Scientist: The target is an excisionase family DNA binding protein from Lachnospiraceae, possibly just one domain of it. The site is mostly helical and runs out to the C-terminus.

Target sequence: MKTVVNETIKKEVSNSALTMTMDDFIGYIGAGKHTANKIVEQAKAKIYIGRRVLINMEKVKDYLNDISE

Starting antibody Fv: VH: EVQLVESGGGLVQPGGSLRLSCVASGLTLENSAMSWVRQAPGKGLEWVSAILVQIDLIYYSDSVKGRFTISRDSSMNTLYLQMDSLRVEDTAVYFCARNPRRPSSSSSSSRKIRGYWGQGTLVTVSS VL: QSVVTQPPSVSAAPGQKVTISCSGGSFINPLFTVSWYQQLPGTAPKLLIYDNNRPSSGIPDRFSGSKSGTSATLDITGLQTGDEADYYCGTYDVIILKSVFGGGTKLTVL

Predicted starting complex, target first:
């Protein structure tokens, strides 16, 4: 199951920021855990909800756009 | 003015190798997401590979994975595609392109986007 | 589903409007954007529309794009004979850098 489809449905319904778990992001990007962690850190994309960590995909998108003109 | 100029195409036998080059001017390769896209004679466009140069984030289509390698030389502002184990179905014009940037919701530096494609280089794989 | 589908051909007279369709299941995902490309005979593709509906620099207003649900369209008004070309839609995922192109639509201006 692709996490991308789930995030699309959430965004269309809730009009909220697109998020996914770190495990889902690692699978989505497909570039390994180390690279995924580095992107999330550089994008400052972690959202802390109690013990849970979610990834703000708008911040990931903004970061990747900012390092590609 | 932005230009992308491909070179390195030619005639090669099945199982052979070629290295394509794409020299960029008017843009800094280090700050770009770049793609190789190919078009077989009389056919449509097919994405081959892409790189986000600053962080070396690299992806390949399934049709070339394990046989082709994208790379770059930032000092020469040049993108490469090393093509090994070539097959007849790899015959195509190969284009170098800069990926279109999606406007950032948080960036005030967004500019109008112009698509940049080179004119292509022909690779023919034939015995 | 990563398949992107276009009709193989469309035609219209000079001065008329034509609509070229493009469909794909991935279009629902807001991380995917639709782009449109024009390829004149014997030339490289040229970006017309990116990010669903944004014209590339220098593209006249008579070219416009939209995306809704699993469908996207390129509208061309005031058709000119110089608009005869192959038109491709493509999706682009800025996160994983992947592009998927439709099969192309040949526009004939009669």
């Amino acid at each position: 199951m692709k996490t991308v489809v789930n995030e699309t449905i959430k965004k269309e319904v809730s009009n909220s920021a697109l998020t996914m778990t770190m495990d889902d992001f690692i699978g989505y990007i497909g570039a390994g855990k180390h690279t995924a962690n580095k992107i999330v850190e550089q994008a400052k994309a972690k959202i802390y909800i109690g013990r849970r960590v979610l990834i703000n995909m708008e911040k990931v998108k903004d970061y990747l756009n900012d390092i590609s003109e | 003015e932005v230009q992308l100029v491909e070179s390195g195409g030619g005639l090669v036998q099945p199982g052979g190798s070629l290295r394509l080059s794409c020299v960029a001017s008017g843009l800094t390769l280090e700050n770009s997401a770049m793609s190789w896209v190919r078009q077989a004679p009389g056919k449509g466009l097919e994405w081959v590979s892409a790189i986000l140069v600053q962080i070396d984030l690299i992806y390949y289509s399934d049709s070339v994975k394990g046989r082709f390698t994208i790379s770059r030389d930032s000092s020469m502002n040049t993108l490469y595609l090393q093509m090994d184990s070539l097959r007849v179905e790899d015959t195509a014009v190969y284009f170098c392109a800069r990926n279109p940037r999606r406007p950032s919701s948080s960036s005030s530096s967004s500019r109008k986007i112009r698509g940049y494609w080179g004119q292509g280089t022909l690779v023919t794989v034939s015995s | 589903q990563s398949v992107v589908t276009q009709p193989p051909s469309v035609s219209a007279a000079p001065g008329q409007k034509v609509t070229i369709s493009c469909s794909g299941g991935s279009f629902i995902n807001p991380l995917f954007t639709v782009s449109w490309y024009q390829q004149l005979p014997g030339t490289a593709p040229k970006l017309l529309i990116y990010d669903n509906n944004r014209p590339s620099s220098g593209i006249p207003d008579r070219f416009s794009g939209s995306k809704s649900g699993t469908s996207a369209t390129l509208d061309i008004t005031g058709l000119q004979t110089g608009d005869e070309a192959d038109y491709y839609c493509g999706t682009y995922d800025v996160i994983i850098l992947k592009s998927v192109f439709g099969g192309g639509t040949k526009l004939t201006v009669l």

Colleague: I'll number each chain sequentially, marking binder residues HC or LC for heavy or light chain; unmarked residues are the target's. Every structure and outcome here is computed, with nothing measured in a lab.

Scientist: Suppose we introduce HC I113N, where the isoleucine only grazes E69. What happens to binding?

Colleague: Predicted binding stays put. The asparagine finds no lasting contact, and although HC R101 and HC S104 gain polar contacts with D66, the starting design remains our reference, the best so far.

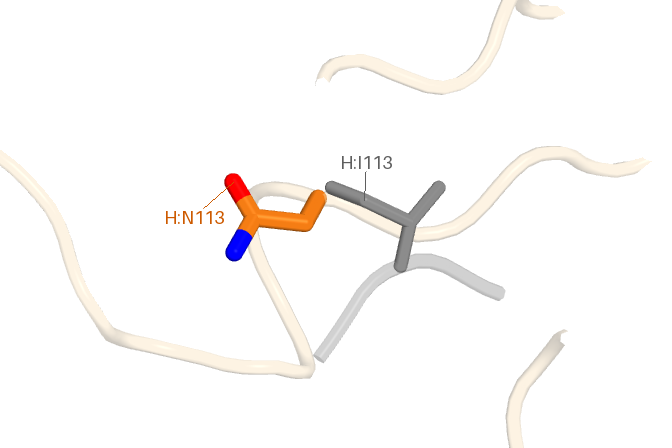
HC I113N, with the old binder overlaid on the new pose, the old side chain gray and the new orange; target residues, blue in these close-ups, are too distant to appear. Here and below, any dashes link polar atoms that lie close in one sampled model; the text goes by what most predictions agree on, which may be fewer bonds.

Scientist: Imagine a mutant differing only by HC S32Y, in CDR-H1. The serine brushes S68. How would affinity compare?

Colleague: Predicted affinity is much higher, making this the reference. The tyrosine packs against the terminal E69, probably giving the tail a broad surface that serine cannot offer. HC I55 loses contact with I39, apparently at little cost.

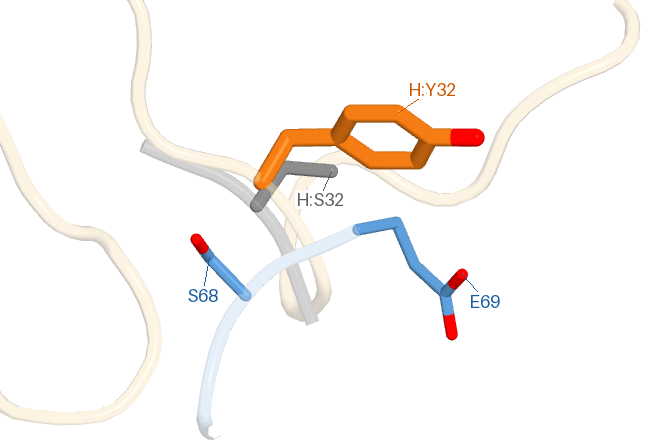
HC S32Y with target S68 and E69.

Scientist: I need something at least as good as the reference. Does HC I58A with HC P103S clear that bar? The isoleucine has no steady contact, and the proline skims N65.

Colleague: No, it is predicted to fall short. Neither replacement adds a contact, and HC R101 loses its hydrogen bond to the N65 backbone. Losing proline might loosen CDR-H3, but either mutation could be responsible.

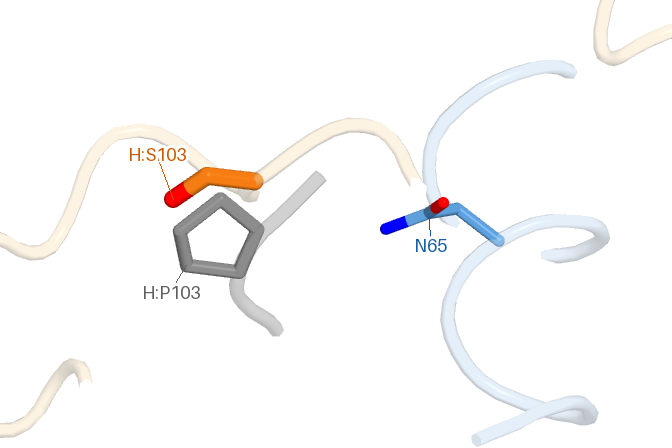
HC P103S with target N65.

Scientist: Does LC L31G impair binding? That CDR-L1 leucine rests against M57 and K61.

Colleague: No, it improves predicted binding and becomes the reference. The glycine backbone hydrogen-bonds to N15, while HC R102 stops pressing against K61. Removing bulk may let the loop settle closer and ease that meeting of positive charges.

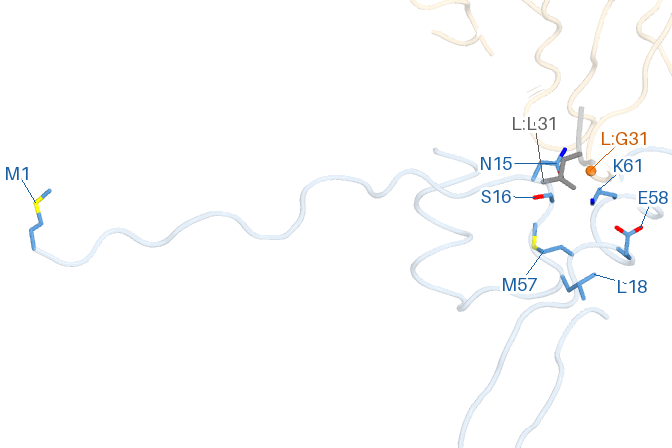
LC L31G with target residues including N15, M57 and K61.

Scientist: How would you describe the impact of LC V94D? The CDR-L3 valine lies against K61, L64 and N65.

Colleague: Strongly negative, by prediction. Aspartate keeps only K61, and HC R101 loses its hold on S68 and E69, despite gains elsewhere. A carboxylate probably suits the greasy L64 poorly, even with a lysine nearby.

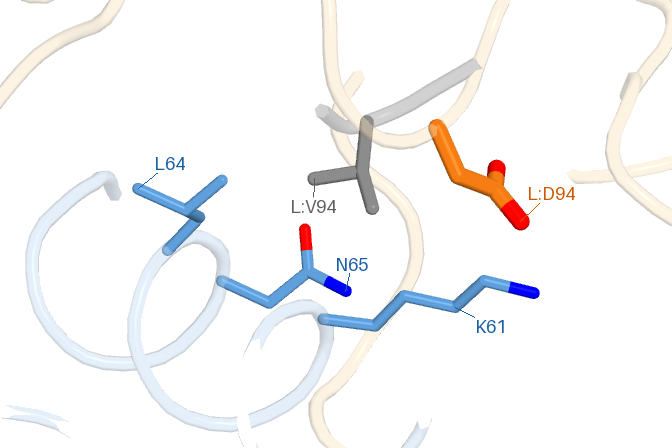
LC V94D with target K61, L64 and N65.

Scientist: I wonder whether HC L52Y makes a weaker binder. This CDR-H2 leucine packs on I67.

Colleague: Yes, far weaker in the model. Tyrosine meets L64 instead and the pose shifts. Its neighbors pick up contacts, but HC R101 loses contacts with N65, S68 and E69. The ring seems too large for this spot.

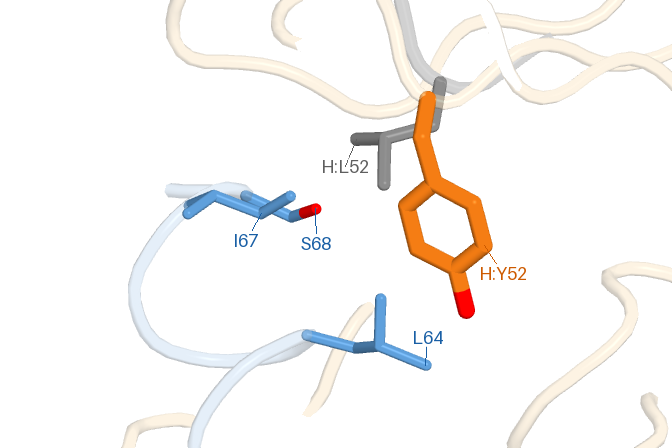
HC L52Y with target L64, I67 and S68.

Scientist: What happens with LC V94G, removing the side chain that meets K61, L64 and N65?

Colleague: Predicted binding drops sharply. Glycine makes no steady contact, and HC R102 loses its salt bridges to E58 and D62. Taken with the aspartate result, this suggests the valine's nonpolar bulk helps seat the helix.

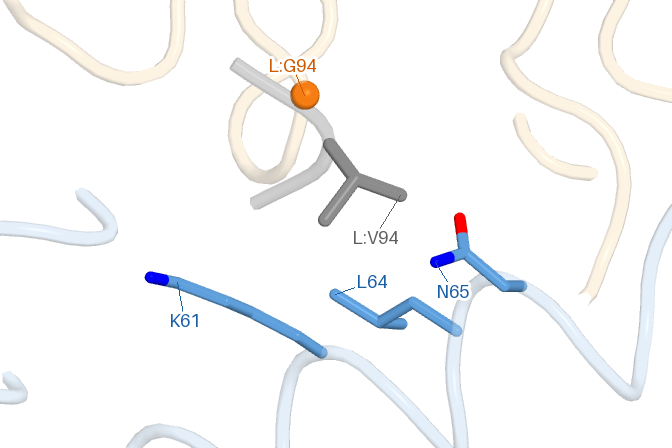
LC V94G with target K61, L64 and N65.

Scientist: How would HC Q54K plus HC R101K compare? The glutamine grazes I67. The arginine hydrogen-bonds to the backbones of N65 and S68 and packs on N65 and E69.

Colleague: Expected affinity is higher, and both mutations enter the reference. HC K54 hydrogen-bonds to the I67 backbone, while HC K101 keeps the backbone bonds and packs on S68 and E69. Lysines plausibly suit the exposed carbonyls at this acidic helix end, though I can't divide the credit.

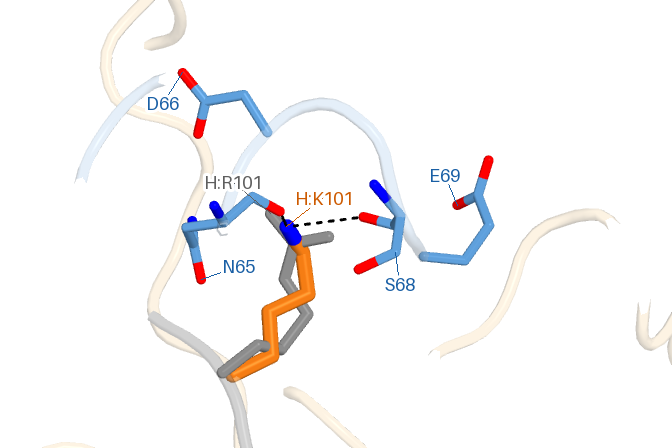
HC R101K with target N65, D66, S68 and E69.

Scientist: Does HC R98Y at least match that? The arginine hydrogen-bonds to the backbone of E69.

Colleague: No, the prediction falls far short. Tyrosine has no stable contact, and the bonds from HC K101 to N65 and HC S105 to D66 disappear. The negatively charged chain end probably favors arginine's reach and positive charge.

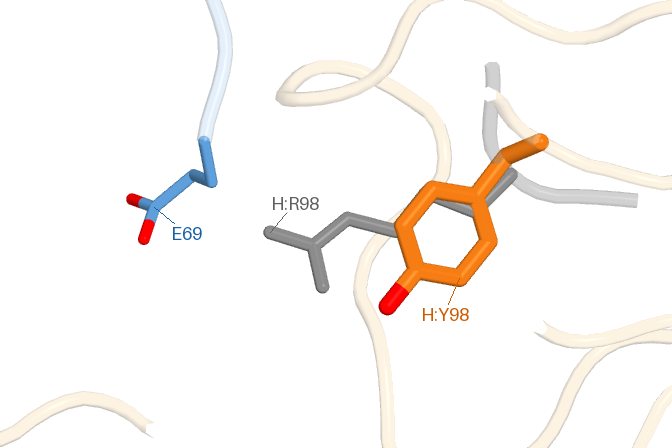
HC R98Y with target E69.

Scientist: Does LC I95Y hurt? The isoleucine sits on Y28 and L64.

Colleague: No, predicted binding is left intact, and the reference stands. Tyrosine spreads over N15, Y28, M57, V60 and K61 and hydrogen-bonds to the M57 backbone. Losing the L64 contact, the HC K54 bond to I67 and LC V94's packing on N65 may offset that.

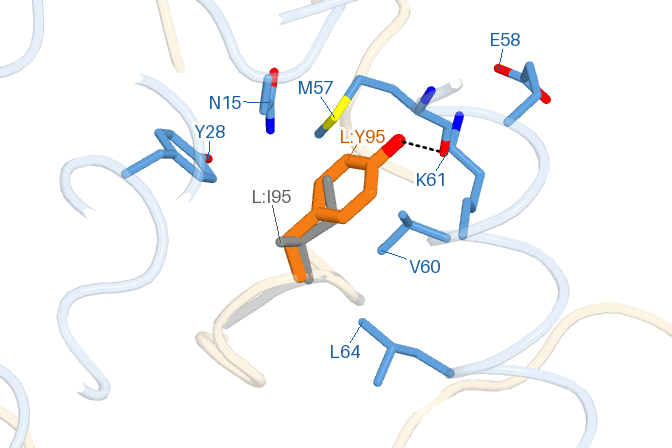
LC I95Y, overlaid, with target residues including Y28, M57 and L64.

Scientist: What is the impact of HC S104N, where the serine lightly touches N65 and D66?

Colleague: Negligible, the model suggests. Asparagine packs on D66 without a new hydrogen bond, so either small polar residue seems acceptable. We keep serine.

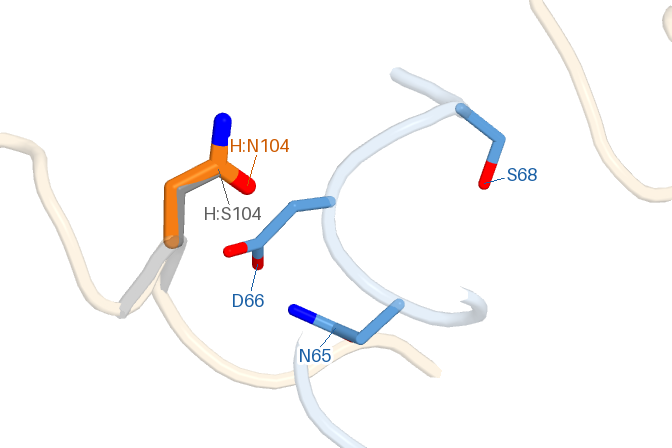
HC S104N, overlaid, with target N65, D66 and S68.

Scientist: Would LC N29M weaken it? The asparagine has no steady partner on the target.

Colleague: Not weaker, just equivalent in the prediction. Methionine merely brushes S16, probably burying too little surface to matter, and is not kept.

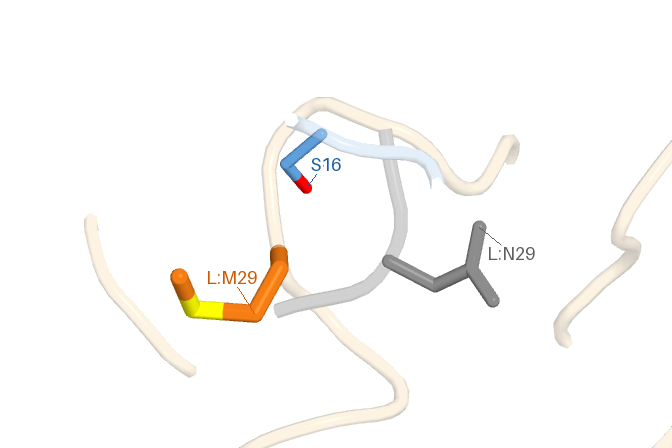
LC N29M, overlaid, with target S16.

Scientist: Suppose we combine HC P103G and LC D93E. The proline skims N65, and the aspartate hydrogen-bonds to Y28. What happens?

Colleague: Predicted binding decreases. Glutamate keeps the bond and adds packing on Y28, but glycine loses touch, and the bonds from HC K54 to I67 and HC S105 to D66 go. A floppier CDR-H3 would fit both proline replacements, though neither comes alone.

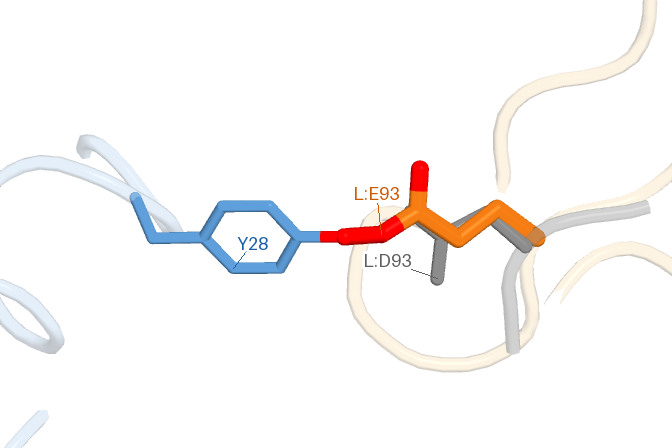
LC D93E with target Y28.

Scientist: Imagine the reference with only HC Y32S, reverting the tyrosine that lies against E69. How does it compare?

Colleague: Modelled affinity is much lower. Serine just grazes S68, and again HC K54 and HC S105 lose their bonds, despite small gains nearby. The ring appears to steady the whole tail region, even with the later mutations present.

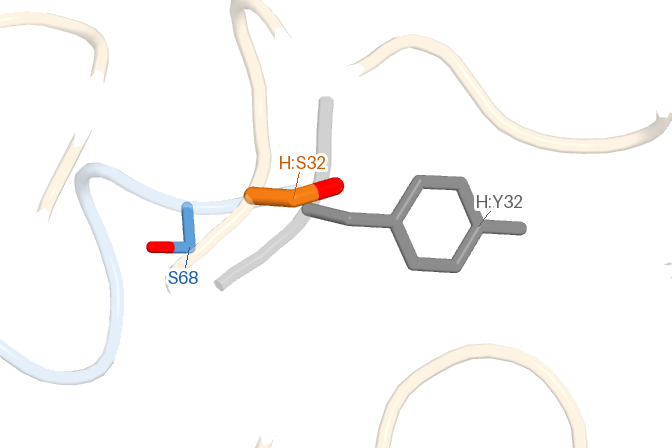
HC Y32S, overlaid, with target S68.

Scientist: Does HC A33K with HC S105K meet the reference's standard? The alanine barely reaches S68, and the serine bonds to D66 through both backbone and side chain.

Colleague: No, it is expected to fall short. HC K33 hydrogen-bonds to S68 and the L64 backbone, and HC K105 trades D66 for a salt bridge with D62. That trade, or crowding at HC position 33, could be the cost; the contacts don't settle it.

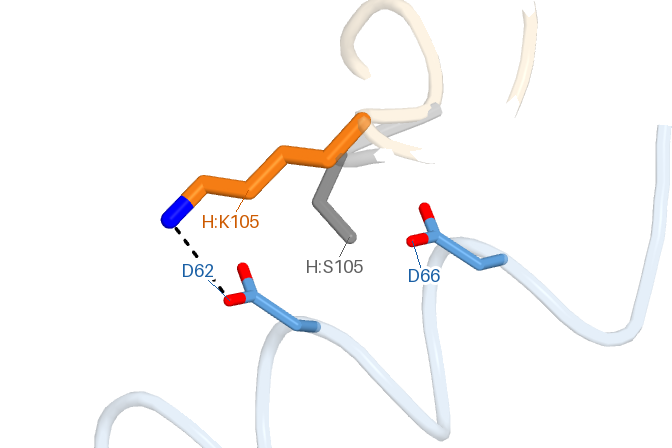
HC S105K with target D62 and D66.

Scientist: Does LC I95F, again replacing the isoleucine on Y28 and L64, impair binding?

Colleague: No, computed binding is about the same, so isoleucine stays. Phenylalanine covers Y28, M57, V60 and K61, while LC V94 slips off N65. This patch seems to accept various large hydrophobic side chains, with no clear benefit from tyrosine's hydroxyl.

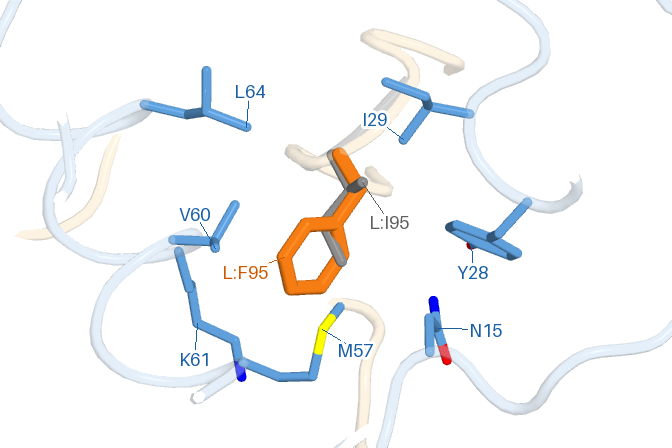
LC I95F, overlaid, with target residues including Y28, M57 and V60.

Scientist: How would you describe HC R98I with HC R102G? The first arginine bonds to the E69 backbone. The second forms a salt bridge with D62 and a backbone bond to N65.

Colleague: Very negative, according to the prediction. Isoleucine makes no steady contact, and glycine keeps only the backbone bond. HC S105 moves from D66 to D62, and HC K54 releases I67. Removing positive charge from beside an acidic surface is the likely cause, though HC R102's share isn't isolated.

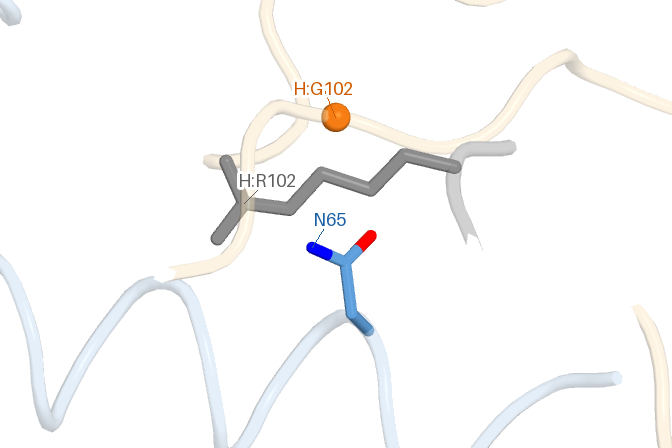
HC R102G, overlaid, with target N65.

Scientist: I wonder whether HC L52V, shortening the leucine against I67, makes it weaker.

Colleague: Yes, a weaker binder is predicted. Valine still touches I67, but HC K54 loses its backbone bond there. With tyrosine also unfavorable, leucine's size and shape seem to fit best of those tried.

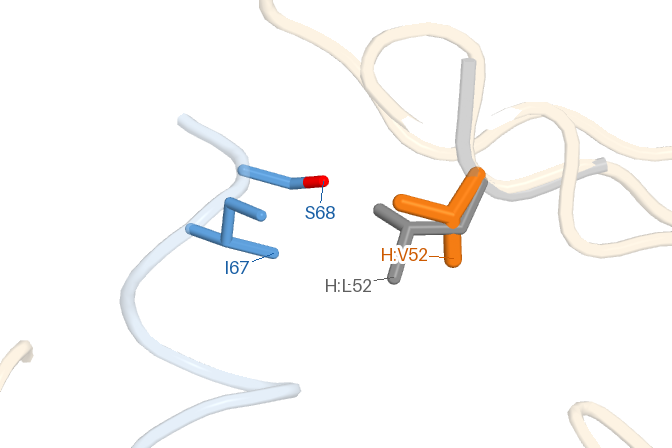
HC L52V, overlaid, with target I67 and S68.

Scientist: Which design is best overall?

Colleague: The one carrying HC S32Y, HC Q54K, HC R101K and LC L31G. It is predicted to bind far better than the start, with a confidently modelled interface.

Final sequence: VH: EVQLVESGGGLVQPGGSLRLSCVASGLTLENYAMSWVRQAPGKGLEWVSAILVKIDLIYYSDSVKGRFTISRDSSMNTLYLQMDSLRVEDTAVYFCARNPKRPSSSSSSSRKIRGYWGQGTLVTVSS VL: QSVVTQPPSVSAAPGQKVTISCSGGSFINPGFTVSWYQQLPGTAPKLLIYDNNRPSSGIPDRFSGSKSGTSATLDITGLQTGDEADYYCGTYDVIILKSVFGGGTKLTVL

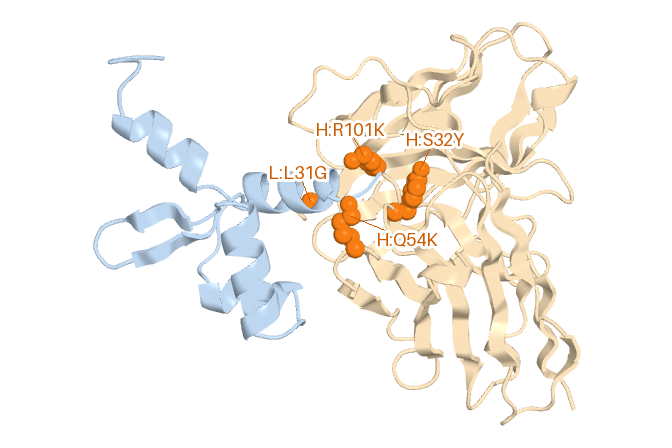
The final complex, target pale blue and binder pale orange, with side chains that differ from the start as orange spheres.

Scientist: So what does this target want from a binder?

Colleague: The predictions favor gripping its acidic end with an aromatic ring and positive charges: HC Y32 against E69, HC R98, HC K54 and HC K101 bonding to the backbone, and HC R102 pairing with D62. HC N31 on E69 and HC S105 on D66 add polar contacts.

The nonpolar surface favors a close fit, with HC L52 and HC I55 on I67, HC Y59 on I29, and LC V94 against K61, L64 and N65. Around Y28, LC D93 supplies a hydrogen bond, LC I96 packs, and LC position 95 accepts isoleucine or an aromatic. LC position 31 does better as glycine than leucine.

The predictions argue against shrinking HC Y32, replacing HC R98, resizing HC L52, or making LC V94 acidic or tiny, and more tentatively against losing HC P103. Extra contacts offer little when they cost the bonds holding the target's last few residues.